# Swapping residues in a nanobody against phthalate dioxygenase reductase

The target is the FAD-binding FR-type domain of phthalate dioxygenase reductase from Burkholderia cepacia.

Target sequence: DGFLRLKIASKEKIARDIWSFELTDPQGAPLPPFEAGANLTVAVPNGSRRTYSLCNDSQERNRYVIAVKRDSNGRGGSISFIDDTSEGDAVEVSLPRNEFPLD

Starting nanobody, numbered sequentially along the chain: EVQLVESGGGVVQPGGSLRLSCAASGFTFSRHFLYWYRQAAGIERELIASISFLGGTGYVKSVKGRFTISRDNSENTMYLQMNSLRAEDTGLYYCAKQEGDFAEGYDEDDPLPLYWGQGTLVTVSS

Computed backbone of the complex, before any changes:
Amino acid sequence: DGFLRLKIASKEKIARDIWSFELTDPQGAPLPPFEAGANLTVAVPNGSRRTYSLCNDSQERNRYVIAVKRDSNGRGGSISFIDDTSEGDAVEVSLPRNEFPLD
Amino acid sequence: EVQLVESGGGVVQPGGSLRLSCAASGFTFSRHFLYWYRQAAGIERELIASISFLGGTGYVKSVKGRFTISRDNSENTMYLQMNSLRAEDTGLYYCAKQEGDFAEGYDEDDPLPLYWGQGTLVTVSS
């Protein structure tokens, strides 16, 4: 399982405690496809890894969209991702995984 | 209390159509990803379709182009429109949601479990 180095093409607050991140290839190339239930593991700036479900339509090949809730009660991974990143930054993400663990 | 109640299953001939519904309560429906799973006799449940809180959809290859997932947040209901049904589509169909809030993220080694409905039976036979 390799990691991709993507660009944060858009970072938008979409609710009082939720940000969306649009992740694209830095050179504009199509991204690996995904199917139902797909998720990404993101290496966040504080060194931890967090997994988020993909929010955009799986027919799209040029971006991944994730939504991240700023959770002050966690270990700080989501806070780090929201507070310590800017549009244009590189981010390392896993290839998409197309299923939920069942337990 | 979380409740997911499937309906709309039945007996249909190959090539036919059915529309399944999942009525939901006990959580903020509009803020959650939702899923359809199915289970044929003697095999594990399989995920077949997903829909995000933003409306983005995903399908597995076996149903892509034949099934359409949708949601109506005003009615707290998710749907699965199934067209061009085949014998291999026979099984129990379940709706599901992940425990916890959407968009929270989780550690790679500690995924959140799913809540399930009771299932609705779809039988495709000639």
């Amino acid at each position: 399982d390799g990691f991709l180095r993507l660009k944060i093409a858009s970072k938008e607050k979409i609710a009082r405690d939720i940000w969306s991140f649009e992740l694209t290839d830095p050179q504009g190339a199509p991204l690996p496809p995904f199917e139902a239930g797909a998720n990404l593991t993101v290496a966040v700036p504080n060194g931890s890894r967090r997994t988020y479900s993909l929010c955009n339509d799986s027919q799209e090949r040029n971006r991944y969209v994730i939504a991240v809730k700023r959770d002050s009660n966690g270990r700080g991974g989501s806070i780090s991702f929201i507070d310590d990143t800017s549009e244009g930054d590189a981010v390392e993400v896993s290839l998409p995984r197309n299923e939920f663990p069942l337990d | 209390e979380v409740q997911l109640v499937e309906s709309g299953g039945g007996v249909v001939q190959p090539g036919g159509s059915l529309r399944l519904s999942c009525a939901a309560s006990g959580f903020t429906f509009s803020r959650h990803f939702l899923y359809w799973y199915r289970q044929a006799a003697g095999i594990e449940r399989e995920l077949i379709a997903s829909i995000s809180f933003l409306g983005g959809t995903g399908y597995v290859k076996s149903v892509k182009g034949r099934f359409t997932i949708s949601r109506d947040n005003s009615e707290n209901t998710m749907y699965l429109q199934m067209n061009s049904l085949r014998a291999e589509d026979t099984g129990l169909y379940y709706c599901a949601k992940q425990e916890g809030d959407f968009a929270e993220g989780y550690d790679e080694d500690d995924p959140l479990p799913l809540y399930w409905g009771q299932g609705t039976l779809v039988t495709v036979s000639s």

Every structure and binding effect here is computed rather than measured.

## Step 1: Ala103Gly

Ala103, in the binder's CDR3 loop, rests against target Ala67, Val68 and Lys69 and shares a backbone hydrogen bond with Lys69. What happens without its methyl group?

Prediction: The swap is expected to help, and this design becomes the incumbent, the one the next step builds on. Glycine keeps the hydrogen bond but loses the packing. The contacts don't explain the gain, though a freer backbone may contribute.

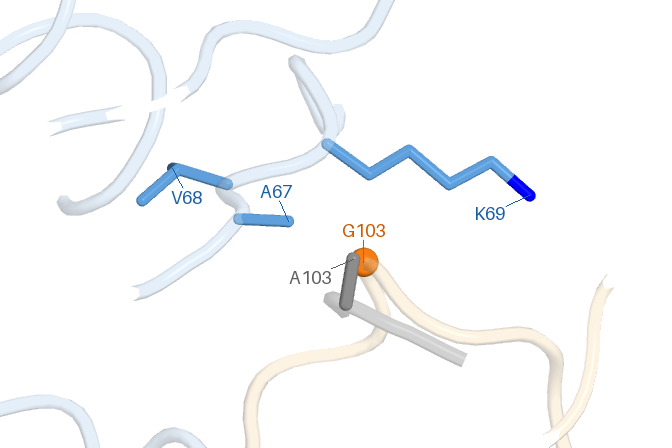
Ala103Gly, with the old side chain gray, the new one orange, and target Ala67, Val68 and Lys69 blue. The close-ups each come from a single predicted structure, whose polar contacts are dashed; a bond that most other predictions lack is treated as absent in the text.

## Step 2: Phe53Leu

In CDR2, Phe53 lies against a nonpolar patch of target Ile14, Cys55 and Ala67. How does leucine compare?

Prediction: Predicted binding is about the same, so the incumbent stays. Leucine only grazes target Ile18, Cys55 and Ala67. Binder Arg31 gains a salt bridge to target Asp17, which may offset the lost packing.

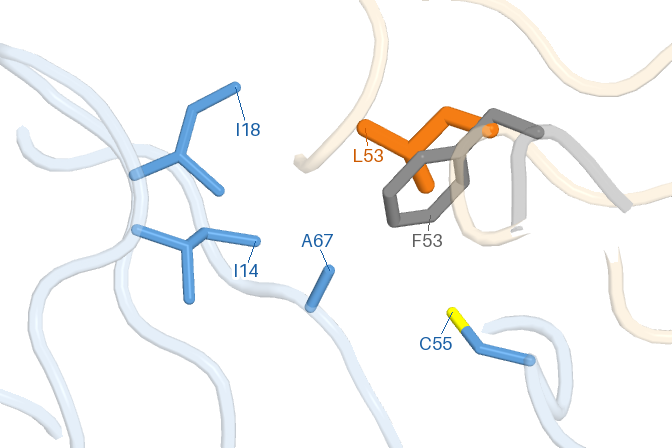
Phe53Leu beside target Ile14, Ile18, Cys55 and Ala67.

## Step 3: Leu54Ala + Glu104Ser

Binder Leu54 in CDR2 brushes target Cys55, while Glu104 in CDR3 forms a salt bridge with target Lys69, near the like-charged Asp71. What do smaller side chains do here?

Prediction: The pair comes out far behind and is dropped. Ala54 has no lasting contact, and Ser104 only skims target Thr51, Tyr52 and Lys69. Losing the charge pair is a plausible cause, but either swap could contribute.

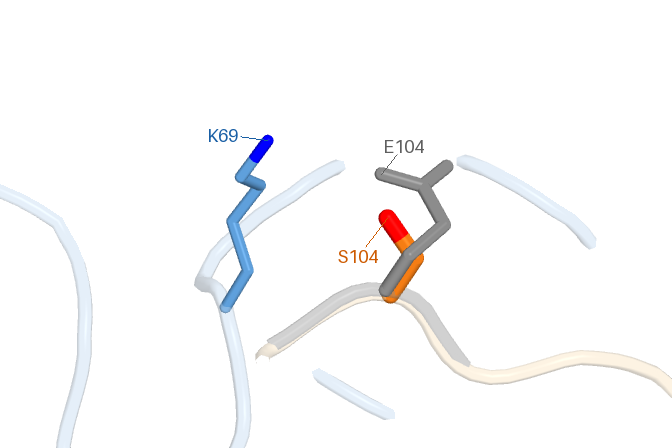
Glu104Ser with target Lys69.

## Step 4: Phe53Met + Tyr59Arg

Binder Phe53 covers target Ile14, Cys55 and Ala67, and Tyr59, also in CDR2, lightly touches target Glu35, Ala36 and Ser58. What if both rings become flexible chains?

Prediction: This variant is predicted to bind more weakly and is set aside. Met53 makes only glancing contact with target Ile18 and Ala67, as does Arg59 with target Ala36, Ser58 and Gln59. Flexible chains may cost more to hold still than such light contacts repay.

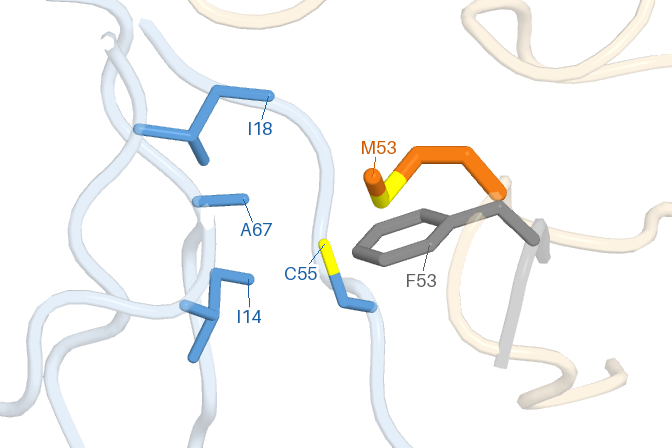
Phe53Met among target Ile14, Ile18, Cys55 and Ala67.

## Step 5: Ser52Asn + Tyr106Val

Ser52 in CDR2 sits against target Cys55 and hydrogen-bonds to its backbone. Tyr106 in CDR3 leans on target Thr51 and pairs with it backbone to backbone. How do asparagine and valine fare?

Prediction: Predicted binding is much weaker, and neither swap is kept. Both new residues retain the old contacts, but binder Phe33 loses target Leu54 and Cys55, and binder Tyr37 loses target Leu102. The altered shapes may disturb how the nanobody sits.

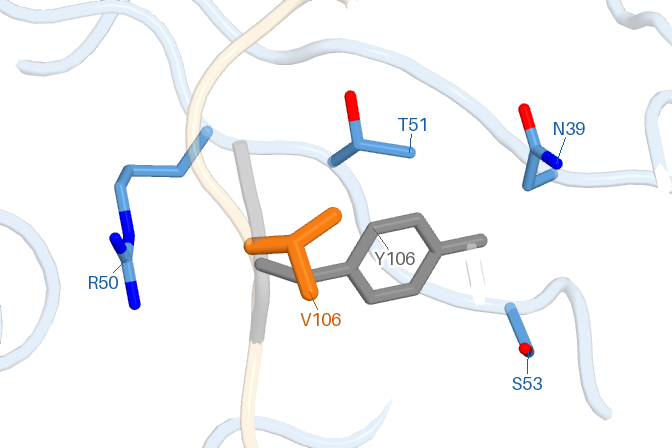
Tyr106Val near target Asn39, Arg50, Thr51 and Ser53.

## Step 6: Leu54Ile + Thr57Ala

Binder Leu54 just reaches target Cys55. Thr57, also in CDR2, hydrogen-bonds through its backbone to target Asp57 and Ser58, and through its hydroxyl to Asp57. What follows from moving a branch point and removing that hydroxyl?

Prediction: The pair is computed to be favorable, and both swaps join the incumbent. Ile54 settles against Cys55, Ala57 keeps the backbone bonds, and binder Tyr59 gains a backbone bond with target Ala36. A closer fit of the loop may explain the gain.

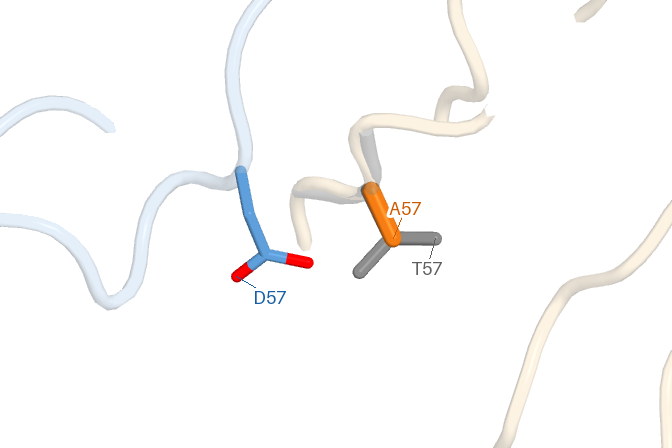
Thr57Ala with target Asp57.

## Step 7: Leu34Met + Ala57Thr

Leu34 in CDR1 has no regular target contact, and binder Ala57 holds target Asp57 and Ser58 through its backbone. What happens when threonine returns alongside a methionine at 34?

Prediction: The variant comes out about level, leaving the incumbent in place. Met34 stays off the target, and Thr57 restores the side-chain bond to Asp57. That bond appears to add little, perhaps because water can satisfy the same groups.

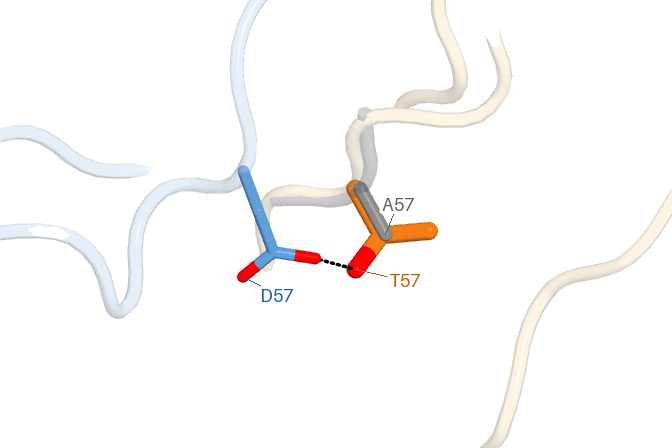
Ala57Thr next to target Asp57.

## Step 8: Gln98Gly + Glu104Ser

Both CDR3 residues make only light contact in this incumbent's model: Gln98 with target Ser53, and Glu104 with target Thr51, Tyr52 and Lys69. What does trimming them do?

Prediction: The swaps are expected to hurt badly and are discarded. Gly98 has no steady partner, and Ser104 grazes Tyr52 and Lys69. Such small contact changes don't explain the drop, though a looser loop or lost attraction to Lys69 might.

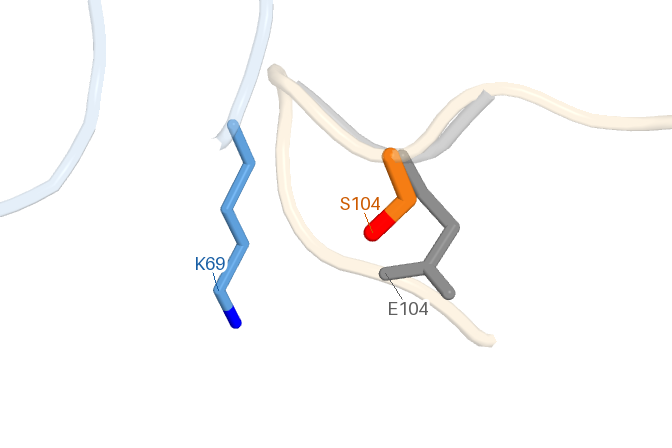
Glu104Ser alongside target Lys69.

## Step 9: Arg31Leu

Arg31 in CDR1 forms a salt bridge with target Asp17. How does a nonpolar side chain do there?

Prediction: Leucine is computed to be strongly unfavorable, so arginine stays. Leu31 finds no lasting contact, and binder Phe102 loses its packing against target Ile18. The missing salt bridge is a likely contributor, since leucine offers aspartate neither a charge nor a hydrogen bond.

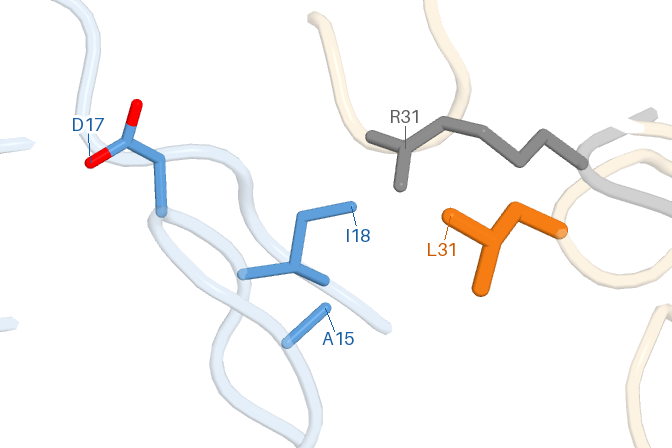
Arg31Leu near target Ala15, Asp17 and Ile18.

## Step 10: Ser52Tyr + Gly105Thr

Binder Ser52 nestles against target Cys55 and bonds to its backbone, while the backbone of Gly105 in CDR3 bonds to target Arg50. What if both residues grow?

Prediction: The design falls far behind in the prediction and is not kept. It has no reliably modelled position on the target, so its contacts can't be read. Crowding by the bulky tyrosine is one possibility.

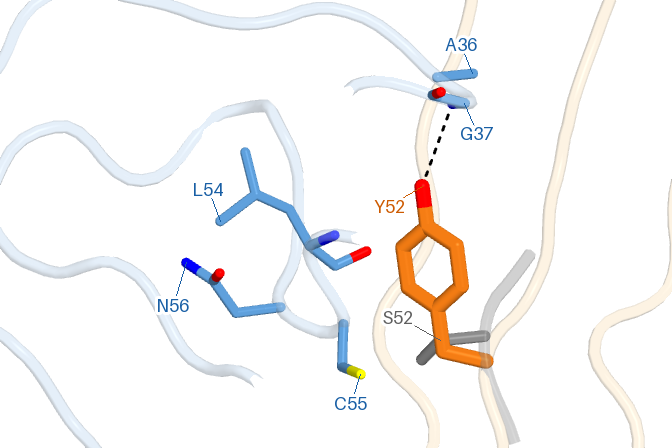
Ser52Tyr with target Ala36, Gly37, Leu54, Cys55 and Asn56.

## Step 11: Gly105Thr

Binder Gly105 meets target Arg50 through a backbone hydrogen bond. What does threonine do by itself?

Prediction: Predicted binding is probably weaker, and glycine remains. Thr105 keeps that bond and adds one to the backbone of target Thr51, but the backbone pairings of binder Gly103 with target Lys69 and binder Tyr106 with Thr51 disappear. A branched residue may bend the loop out of register.

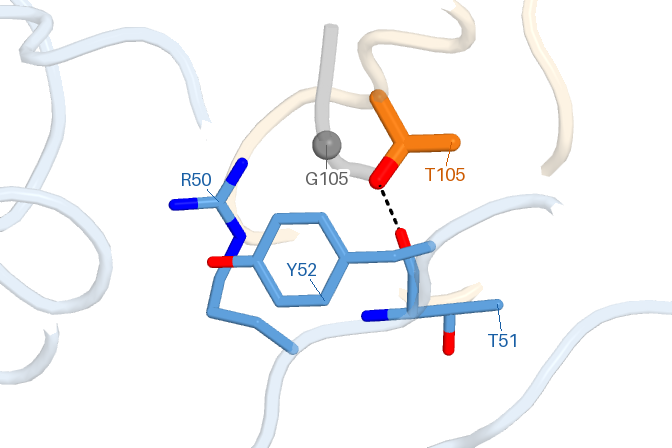
Gly105Thr beside target Arg50, Thr51 and Tyr52.

## Step 12: Phe53His + Asp110Asn

Binder Phe53 contacts target Ile14, Cys55 and Ala67, whereas Asp110 in CDR3 has no steady partner on the target. What comes of a more polar ring and one less negative charge?

Prediction: The pair comes out slightly ahead and is carried forward. His53 rests on Cys55, Asn110 stays off the target, and binder Phe102 picks up Ile14, while binder Ile54 loses its packing on Cys55. This reshuffling may account for the small gain, but neither swap can be credited alone.

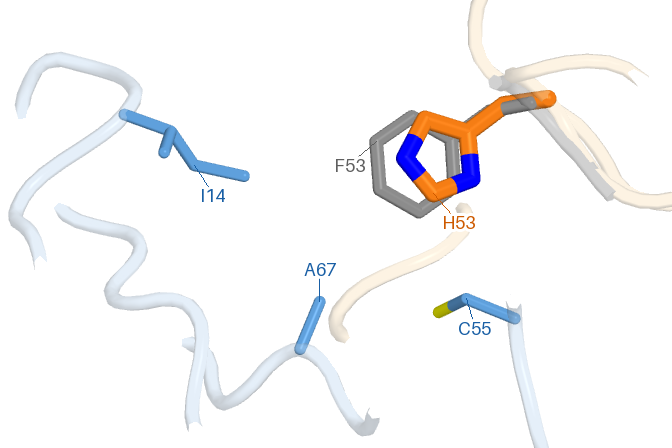
Phe53His with target Ile14, Cys55 and Ala67.

## Step 13: Glu104Ser

In the new incumbent, Glu104 forms a salt bridge with target Lys69 while lying close to target Asp71. How does serine fare as the only swap?

Prediction: The design is predicted to bind more weakly, so glutamate stays. Ser104 only brushes target Thr51, Tyr52 and Lys69. Attraction to the lysine seems to outweigh repulsion from the aspartate, which fits both earlier pairs containing this swap.

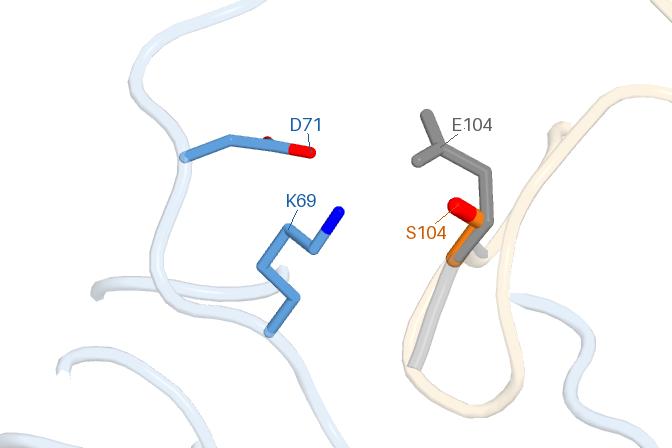
Glu104Ser near target Lys69 and Asp71.

## Step 14: Ala57Thr + Gly103Ala

Both binder residues use backbone hydrogen bonds, Ala57 with target Asp57 and Ser58, and Gly103 with target Lys69. What if the starting residues return?

Prediction: Little change is expected, and the incumbent holds. Thr57 regains its side-chain bond to Asp57, and Ala103 touches target Ile18, Ala67, Val68 and Lys69. Glycine's earlier advantage may depend on the surrounding sequence.

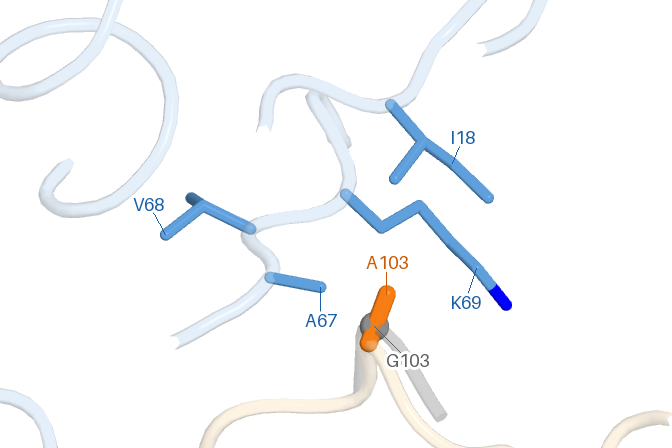
Gly103Ala among target Ile18, Ala67, Val68 and Lys69.

## Step 15: Gly58Asn + Glu108Trp

Gly58 in CDR2 skims target Glu35, Ala36 and Ser58. Glu108 in CDR3 lies along target Arg97 and forms a salt bridge with it. What do larger residues bring?

Prediction: The pair is computed to be roughly neutral and is not adopted. Asn58 meets target Phe34, Glu35 and Ala36 and hydrogen-bonds to target Asn56 and Ser58, while Trp108 covers target Arg97 and Pro101. Losing the salt bridge and binder Ala57's backbone bonds may cancel these gains.

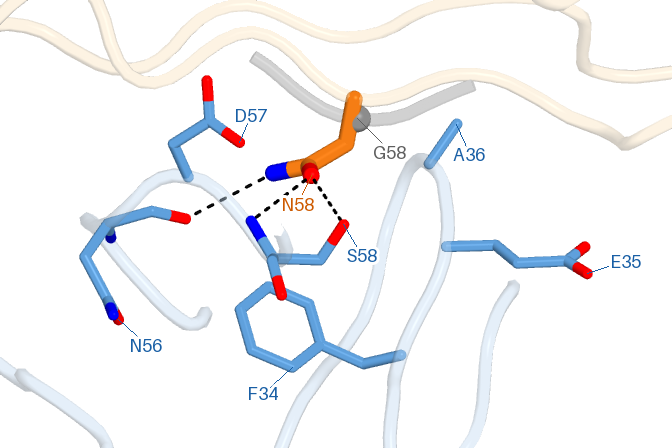
Gly58Asn with target Phe34, Glu35, Ala36, Asn56, Asp57 and Ser58.

## Step 16: Leu34Met

Binder Leu34 makes no sustained contact with the target. Does methionine alone make a difference?

Prediction: Predicted binding is essentially unchanged, and leucine stays. A few contacts shift elsewhere, but Met34 doesn't engage the target either, which probably explains the tolerance.

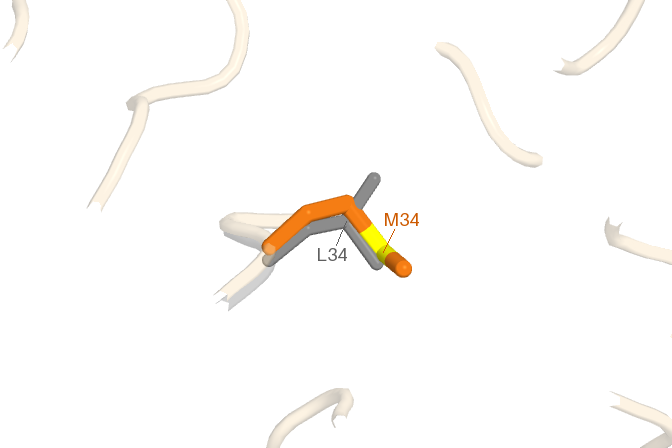
Leu34Met, with no target residue close enough to be drawn.

## The best design: Phe53His + Leu54Ile + Thr57Ala + Ala103Gly + Asp110Asn

The incumbent from step 12 is the best overall, and it is predicted to bind far more tightly than the starting nanobody, with a confidently modelled interface.

Final sequence: EVQLVESGGGVVQPGGSLRLSCAASGFTFSRHFLYWYRQAAGIERELIASISHIGGAGYVKSVKGRFTISRDNSENTMYLQMNSLRAEDTGLYYCAKQEGDFGEGYDEDNPLPLYWGQGTLVTVSS

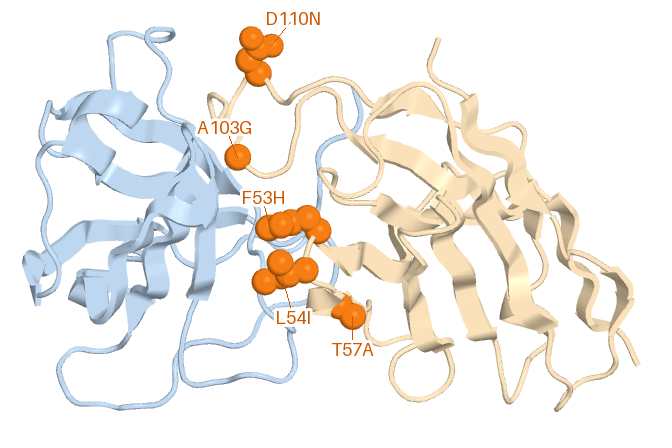
The whole final complex, with the target pale blue, the binder pale orange and the side chains that differ from the start as orange spheres.

## What this target wants from a binder

The predictions favor a CDR3 whose backbone at 103, 105 and 106 hydrogen-bonds to target Lys69, Arg50 and Thr51. Glycine suits 103, though alanine can be tolerated, and probably suits 105 better than threonine does.

Around that backbone, binder acids meet target bases: Asp101 and Glu104 pair with Lys69, Asp107 with Arg50, and Glu108 with Arg97. Of these, only Glu104 is supported by a single swap. Arginine is also strongly favored over leucine at binder position 31, although its salt bridge appears in only some models.

In CDR2, the favored arrangement has a small serine at 52 and a ring at 53 against target Cys55, with leucine tolerated at 53. Isoleucine at 54 is part of a favorable pair, and position 57 works through its backbone with either alanine or threonine. Nonpolar contacts that no swap tests complete the interface, including binder Phe33 on target Leu54 and Cys55, binder Phe102 on target Ile14, Ile18 and Ala67, and binder Pro111, Leu114 and Trp116 along target Phe100 to Leu102.

The predictions argue against removing the charge at binder position 31 or 104 and, from paired swaps only, against enlarging Ser52. They also give no reason to chase extra side-chain contacts at the cost of existing backbone hydrogen bonds.